# Mutating a nanobody against ribosomal protein uL22

The target was large ribosomal subunit protein uL22 from the Terrabacteria group.

Target sequence: MEVKAIIKGVRISPIKLRLTADMIRGKSVSEAKNIVNNYNSKPARIIKKALDSVVANAVNNNKLDENKLYVKEVRIDMGQVLKRRVPGSRGSIDKNDHRTSHVVIVVDEK

Starting nanobody, numbered sequentially along the chain: QVQLVESGGGLVQAGGSLRLSCAASGSTFDINAMGWYRQAPGKQRELVAAISNRGYIDYADSVKGRFTLSRDNAKNTVYLQMNSLKPEDTAVYYCNVVANGAYWGQGTQVTVSS

In silico complex, binder last:
């Protein structure tokens, strides 16, 4: 049985999240938790929150055995780019663009 | 289980360069992310750079632009090219498989003199 979680509007670019996504894709939930707990980075903390959410849903809401779960898919989609004009600024390429991402994580039983 | 051997450390003057190598043996190198960590005396071990099995790389801010991480899956080896070295880069450097942080080797000492 697959269980999915989506975290939208994460204020980290997709490229930075994909390193951590690669680290946990295909791993057991136990291994994935170890990776994100011991990998000290901002993207890893976001992936940890997504992982904890989907595991809690799988265990508490769907009554799955955490020991049989593995990370089937981690997909990082580009979210909306938040653009704005700073009042009084000289007009040029605006470096205040805020990259956002959507984190899709799927766990499944082995 | 992965066995890891770090090499390439030494004494170098500030502004100099070193290239660290990490040779892995065992069955899972090509499916794992690999990382270089460092630990100065009295400090916590910190991640310096990591590379995923698909080639995504992240660097600590303190080394970005000066260090380059690469991997050679045919030789089961990762390399850390360290340029523009500073005294604050002095530490024991460790290579590890990120997914399996229980295995730490002896590391390789890097000392950067003024």
């Amino acid at each position: 049985m697959e269980v999915k979680a989506i975290i939208k509007g994460v204020r980290i670019s997709p490229i930075k999240l994909r390193l951590t996504a690669d680290m946990i894709r295909g791993k057991s939930v136990s291994e994935a938790k170890n990776i994100v707990n011991n990998y000290n980075s901002k993207p890893a903390r976001i992936i940890k929150k997504a992982l904890d959410s989907v595991v809690a849903n799988a265990v508490n809401n769907n009554k799955l055995d955490e020991n049989k779960l593995y990370v089937k898919e981690v997909r990082i989609d580009m979210g909306q780019v938040l653009k704005r004009r700073v009042p009084g600024s000289r007009g040029s390429i605006d470096k205040n663009d805020h990259r956002t991402s959507h984190v899709v994580i799927v766990v499944d039983e082995k | 289980q992965v066995q890891l051997v770090e090499s390439g450390g030494g004494l170098v003057q500030a502004g100099g360069s070193l290239r660290l190598s990490c040779a892995a043996s065992g069955s899972t190198f090509d499916i794992n992310a690999m990382g270089w960590y460092r630990q100065a005396p009295g400090k916590q071990r910190e991640l310096v750079a990591a590379i995923s099995n698909r080639g995504y790389i992240d660097y600590a801010d303190s080394v970005k632009g000066r260090f380059t991480l690469s991997r050679d899956n045919a030789k089961n080896t990762v390399y850390l090219q360290m340029n523009s070295l500073k005294p604050e880069d002095t530490a024991v450097y460790y290579c590890n498989v990120v997914a399996n942080g229980a295995y730490w080797g002896q590391g390789t000492q890097v000392t950067v003199s003024s």

All structures and binding effects here were computed, and none were measured.

## 1. G101R

Gly101, in the binder's CDR3, had no steady contact with the target. Predicted binding after G101R was stronger, and this mutant became the running best. The arginine only grazed target Asn38, too little to explain the gain.

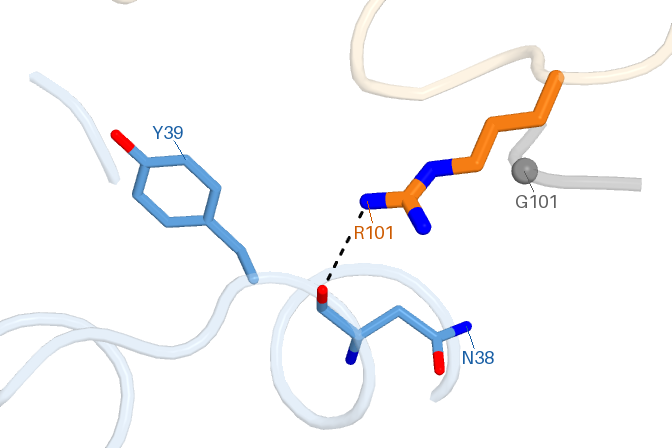
G101R near target Asn38 and Tyr39, with the old side chain gray, the new one orange and target residues blue. Each close-up shows one of several predicted models, with close polar atoms joined by dashes; the description keeps to bonds found in a majority of the models.

## 2. R54V

Binder Arg54, in CDR2, packed against target Asp22 and formed a salt bridge with it, despite lying near the positive target Arg25. With R54V, the prediction was much looser binding. The complex could not be modelled reliably. Valine is short and uncharged, so it probably lost both the reach and the attraction to Asp22.

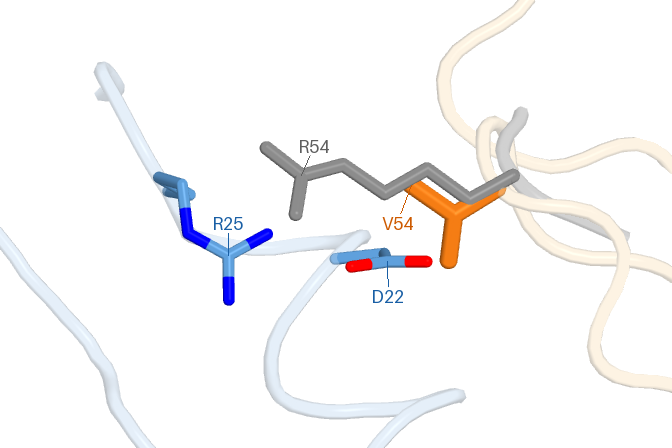
R54V overlaid on the earlier pose, beside target Asp22 and Arg25.

## 3. A50W + D58E + A99F + R101G

In CDR2, binder Ala50 packed against target Tyr39, and Asp58 brushed target Leu19 and Tyr39. In CDR3, Ala99 rested on target Ile35, and Arg101 grazed target Asn38. When these mutations were introduced, modelled binding weakened sharply. No dependable pose emerged. Two aromatic rings replacing alanines may have crowded the interface, but the mutant also undid G101R, so the cause remained open.

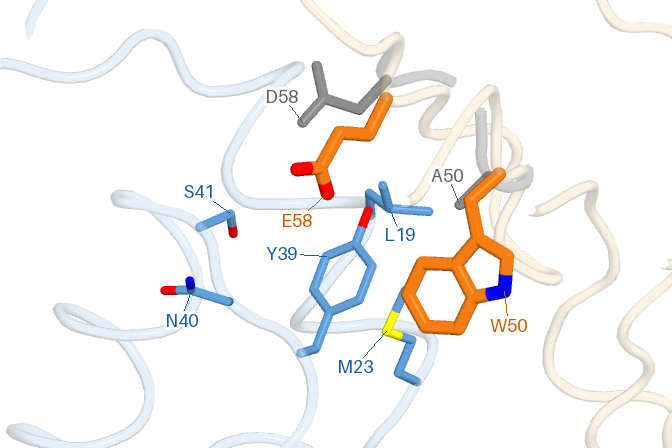
A50W and D58E overlaid on the earlier pose, near target Leu19, Met23 and Tyr39.

## 4. A33L

Binder Ala33, in CDR1, packed against Met23 on a target helix. The A33L mutant was expected to bind less avidly than the running best. Its placement was uncertain. Leucine suits methionine chemically, so its length or shape may have been the problem.

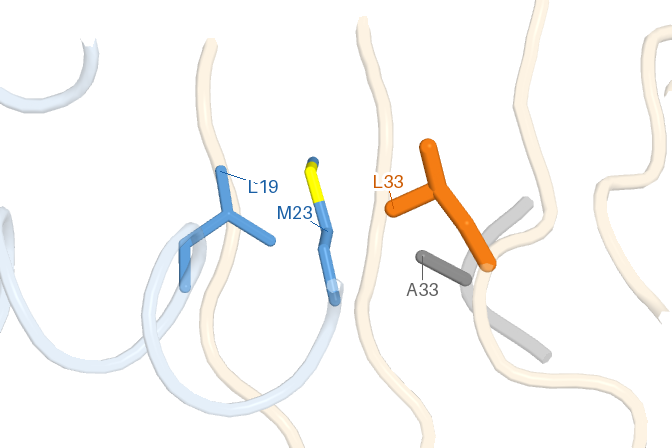
A33L overlaid on the earlier pose, near target Leu19 and Met23.

## 5. A33D

This mutation put an acid in place of binder Ala33, next to target Met23. Predicted binding after A33D was far weaker. There was no trustworthy pose, but a carboxylate would plausibly be uncomfortable against a greasy methionine and near the negative target Asp22.

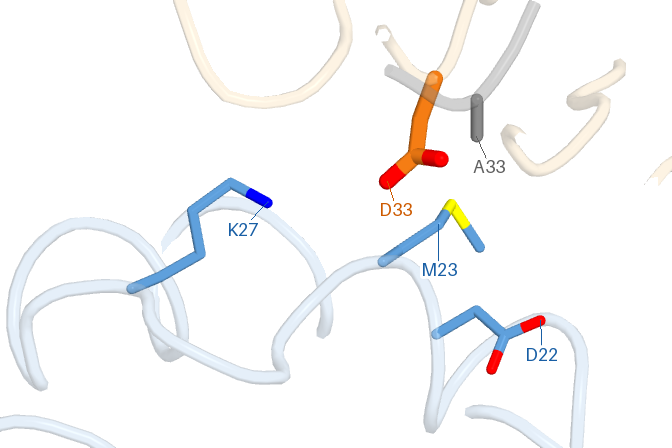
A33D with target Asp22, Met23 and Lys27.

## 6. S52N

Binder Ser52, in CDR2, packed against target Leu19 and Asp22 and hydrogen-bonded to the latter. Introducing S52N gave looser predicted binding. The model did not settle on a clear pose. Asparagine can also donate a hydrogen bond, but its larger amide may not have fitted where the small hydroxyl did.

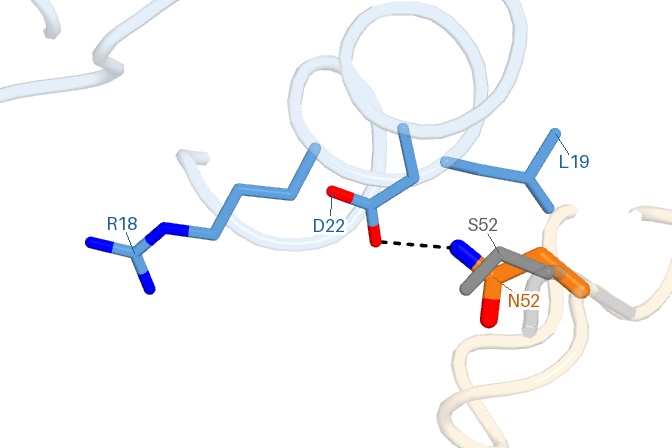
S52N with target Arg18, Leu19 and Asp22.

## 7. R54L

Here leucine replaced binder Arg54, the salt-bridge partner of target Asp22. With R54L in the binder, computed binding weakened greatly. The binder could not be placed with confidence. Leucine reaches farther than valine yet also failed, suggesting that a hydrophobic group was a poor substitute beside the target's charged Asp22 and Arg25.

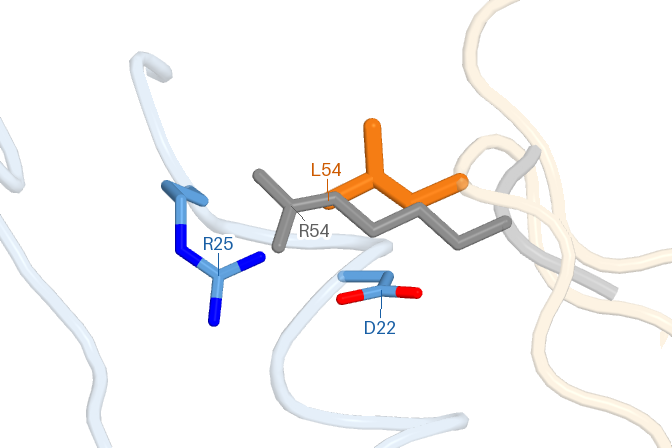
R54L beside target Asp22 and Arg25.

## 8. A33H + A50Y + N53R + I57L

Binder Ala33 and Ala50 packed against target Met23 and Tyr39, respectively. In CDR2, Asn53 skimmed target Asp22, and Ile57 had no lasting contact. This mutant was predicted to bind far less avidly than the running best. No reliable complex formed in the model. Rings at two alanine sites again suggested crowding, though no single mutation could be blamed.

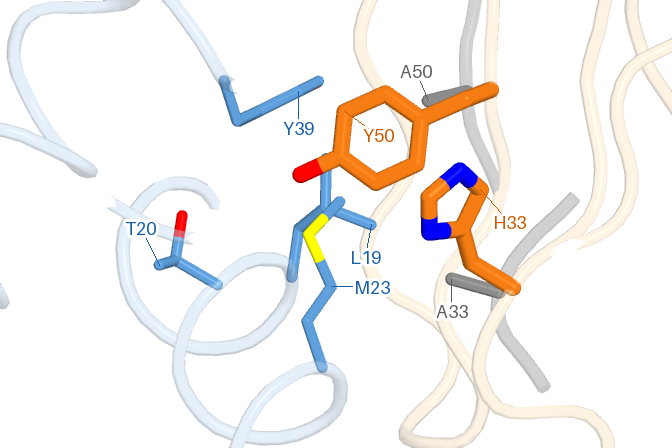
A50Y and A33H overlaid on the earlier pose, near target Leu19, Met23 and Tyr39.

## 9. Y56Q

Binder Tyr56, in CDR2, lay against Ile15, Arg18 and Leu19 on a target helix. Modelled binding after Y56Q was much weaker. The pose became uncertain. A flexible, polar glutamine probably could not cover that largely hydrophobic patch as the broad ring had.

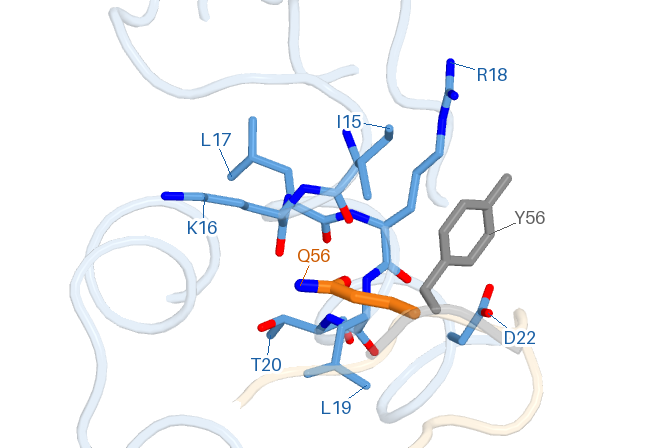
Y56Q overlaid on the earlier pose, near target Ile15, Arg18 and Leu19.

## 10. R101L

Binder Arg101 made only glancing contact with target Asn38. With R101L, the prediction was looser binding. No convincing pose was found. Arginine had now outperformed both glycine and leucine here, for reasons its contacts did not reveal.

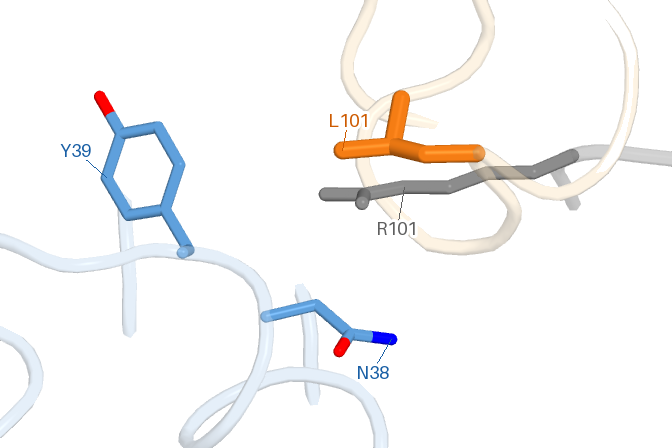
R101L near target Asn38 and Tyr39.

## 11. A50I + R54N + Y56T + I57Y

All of these sites were in the binder's CDR2. Ala50 touched target Tyr39, Arg54 paired with target Asp22, Tyr56 covered target Ile15, Arg18 and Leu19, and Ile57 made no steady contact. When the mutations were introduced, predicted binding fell steeply. The model gave no dependable arrangement. Losing Arg54 and Tyr56 was a likely cause, since other replacements of each had been costly alone.

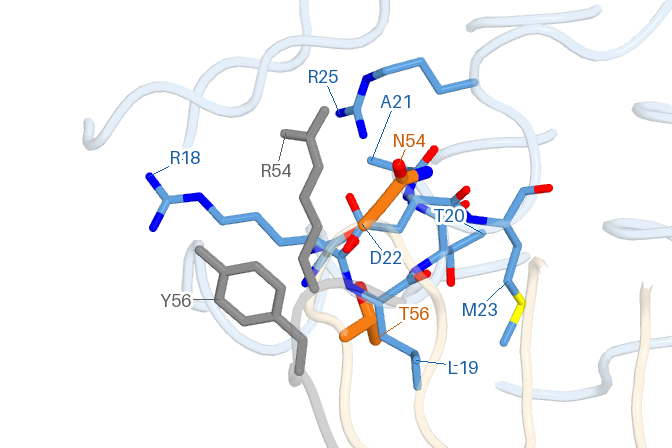
Y56T and R54N overlaid on the earlier pose, near target Arg18, Leu19, Asp22 and Arg25.

## 12. Y56E

Glutamate replaced the binder tyrosine that packed against target Ile15, Arg18 and Leu19. The Y56E mutant was expected to bind much less avidly than the running best. Its position on the target was unresolved. Any attraction to target Arg18 apparently could not make up for the missing ring.

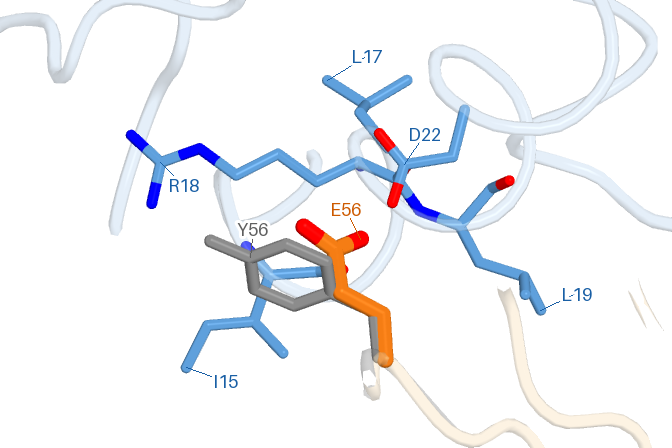
Y56E overlaid on the earlier pose, near target Ile15, Arg18 and Leu19.

## 13. A33V

This mutation added two methyl groups to binder Ala33, which packed against target Met23. Predicted binding after A33V was far stronger, making this the running best.

Val33 packed against target Leu19, Asp22 and Met23, and the pose shifted. Binder Asn32 gained hydrogen bonds to target Lys27 and the backbone of target Asp22. Binder Tyr37 now packed against target Tyr39, while binder Leu47 lost that contact. Binder Ser52 left target Leu19, and binder Arg54 lost its salt bridge to target Asp22.

Compact, branched valine probably filled space that alanine left empty, without leucine's extra length or aspartate's charge. The rearranged contacts may also have contributed.

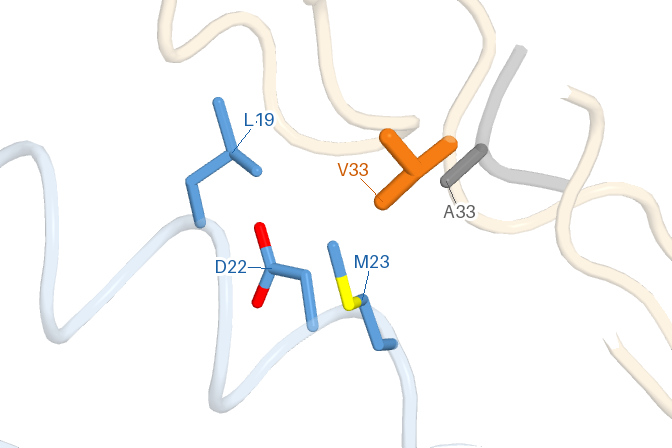
A33V against target Leu19, Asp22 and Met23.

## 14. D58L

In the shifted pose, binder Asp58 packed against target Lys16 and formed a salt bridge with it. Introducing D58L left predicted binding about the same, so the mutation was not kept. Leu58 packed against target Lys16 and Leu19. Hydrogen bonds also appeared from the backbones of binder Asp30 and Ala99 to target Lys27, and from binder Asn32 to the backbone of target Met23. These gains may have offset the lost salt bridge, or the bridge may have been worth little.

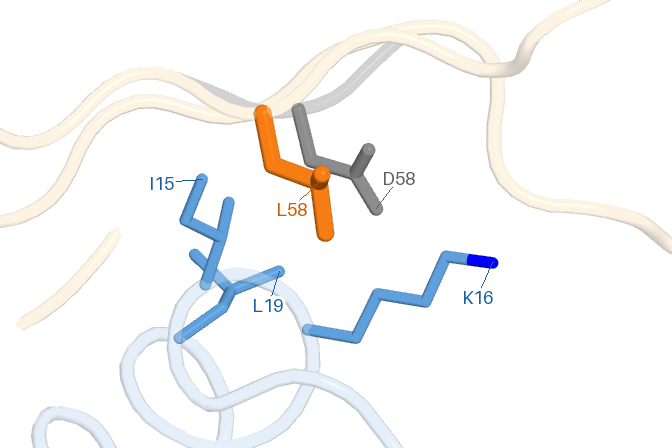
D58L with target Ile15, Lys16 and Leu19.

## 15. S52R + N53E + D58Y + R101Y

Binder Ser52 hydrogen-bonded to target Asp22, which binder Asn53 brushed. Binder Asp58 paired with target Lys16, and binder Arg101 lightly touched target Asn34 and Ile35. With these mutations in the binder, computed binding weakened drastically. No credible pose remained. A bulky residue at 52 and an acid near target Asp22 were plausible culprits, but neither was isolated.

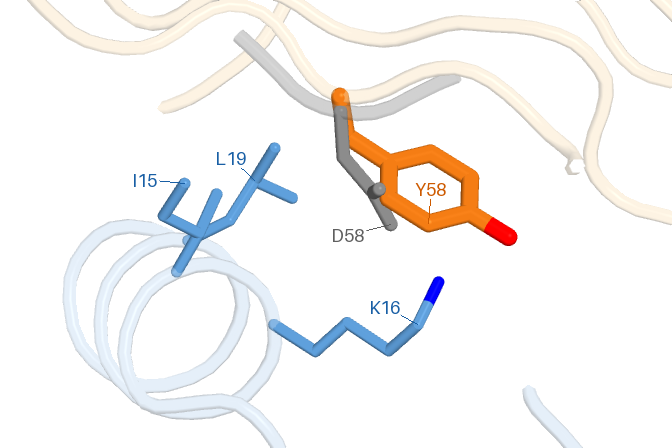
D58Y overlaid on the earlier pose, near target Ile15, Lys16 and Leu19.

## 16. D30N + D58G + A99S + N100R

Binder Asp30, in CDR1, grazed target Lys27, and binder Asp58 paired with target Lys16. In CDR3, Ala99 and Asn100 both brushed target Lys27 and Ile35, with Asn100 also just reaching target Glu31. This mutant was predicted to bind more avidly than the running best, and replaced it.

Arg100 formed a salt bridge with target Glu31, and binder Gln44 gained a hydrogen bond to target Asn40. Asn30 had no steady contact, Gly58 skimmed target Ile15 and Leu19, and Ser99 kept alanine's light contacts. The new charge pair was a plausible source of the gain, but the mutations were only tested together.

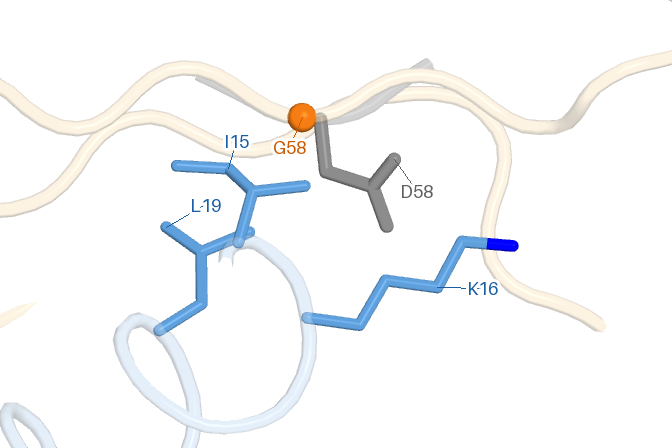
D58G with target Ile15, Lys16 and Leu19.

## What the predictions favored

The best design carried G101R, A33V and D30N + D58G + A99S + N100R. It was predicted to bind far better than the start, with a confidently modelled interface.

Final sequence: QVQLVESGGGLVQAGGSLRLSCAASGSTFNINVMGWYRQAPGKQRELVAAISNRGYIGYADSVKGRFTLSRDNAKNTVYLQMNSLKPEDTAVYYCNVVSRRAYWGQGTQVTVSS

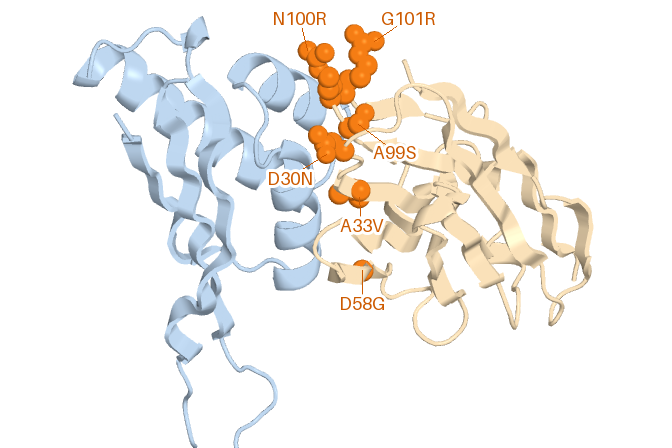
The final complex, with the target pale blue, the binder pale orange and side chains that differ from the start as orange spheres.

The predictions favored close packing along the target helix from Ile15 to Met23. That meant a compact hydrophobic valine at binder position 33, against target Asp22 and Met23, and tyrosine's broad ring at 56, over target Ile15, Arg18 and Leu19. Target Asp22 was best served by a small hydrogen-bond donor, binder Ser52, with binder Asn32 bonding to its backbone. Arginine was preferred at binder position 54, although it ended up packing against target Asp22 and Arg25 without a salt bridge.

A second patch centered on target Tyr39, which was surrounded by binder Tyr37, Asn96, Ala102 and Trp104. Nearby, binder Val98 packed against target Met23 and Ile35, and binder Arg100 paired with target Glu31. Apart from Arg100, these residues were never varied. Arginine was also favored at binder position 101 without a clear structural reason, while position 58 did not need its acid.

In the binder, the predictions argued against leucine or aspartate at 33, enlarging Ser52, hydrophobic replacements for Arg54 and trading Tyr56 for a polar chain. Bulky residues at 50 also looked risky, though they appeared only alongside other mutations.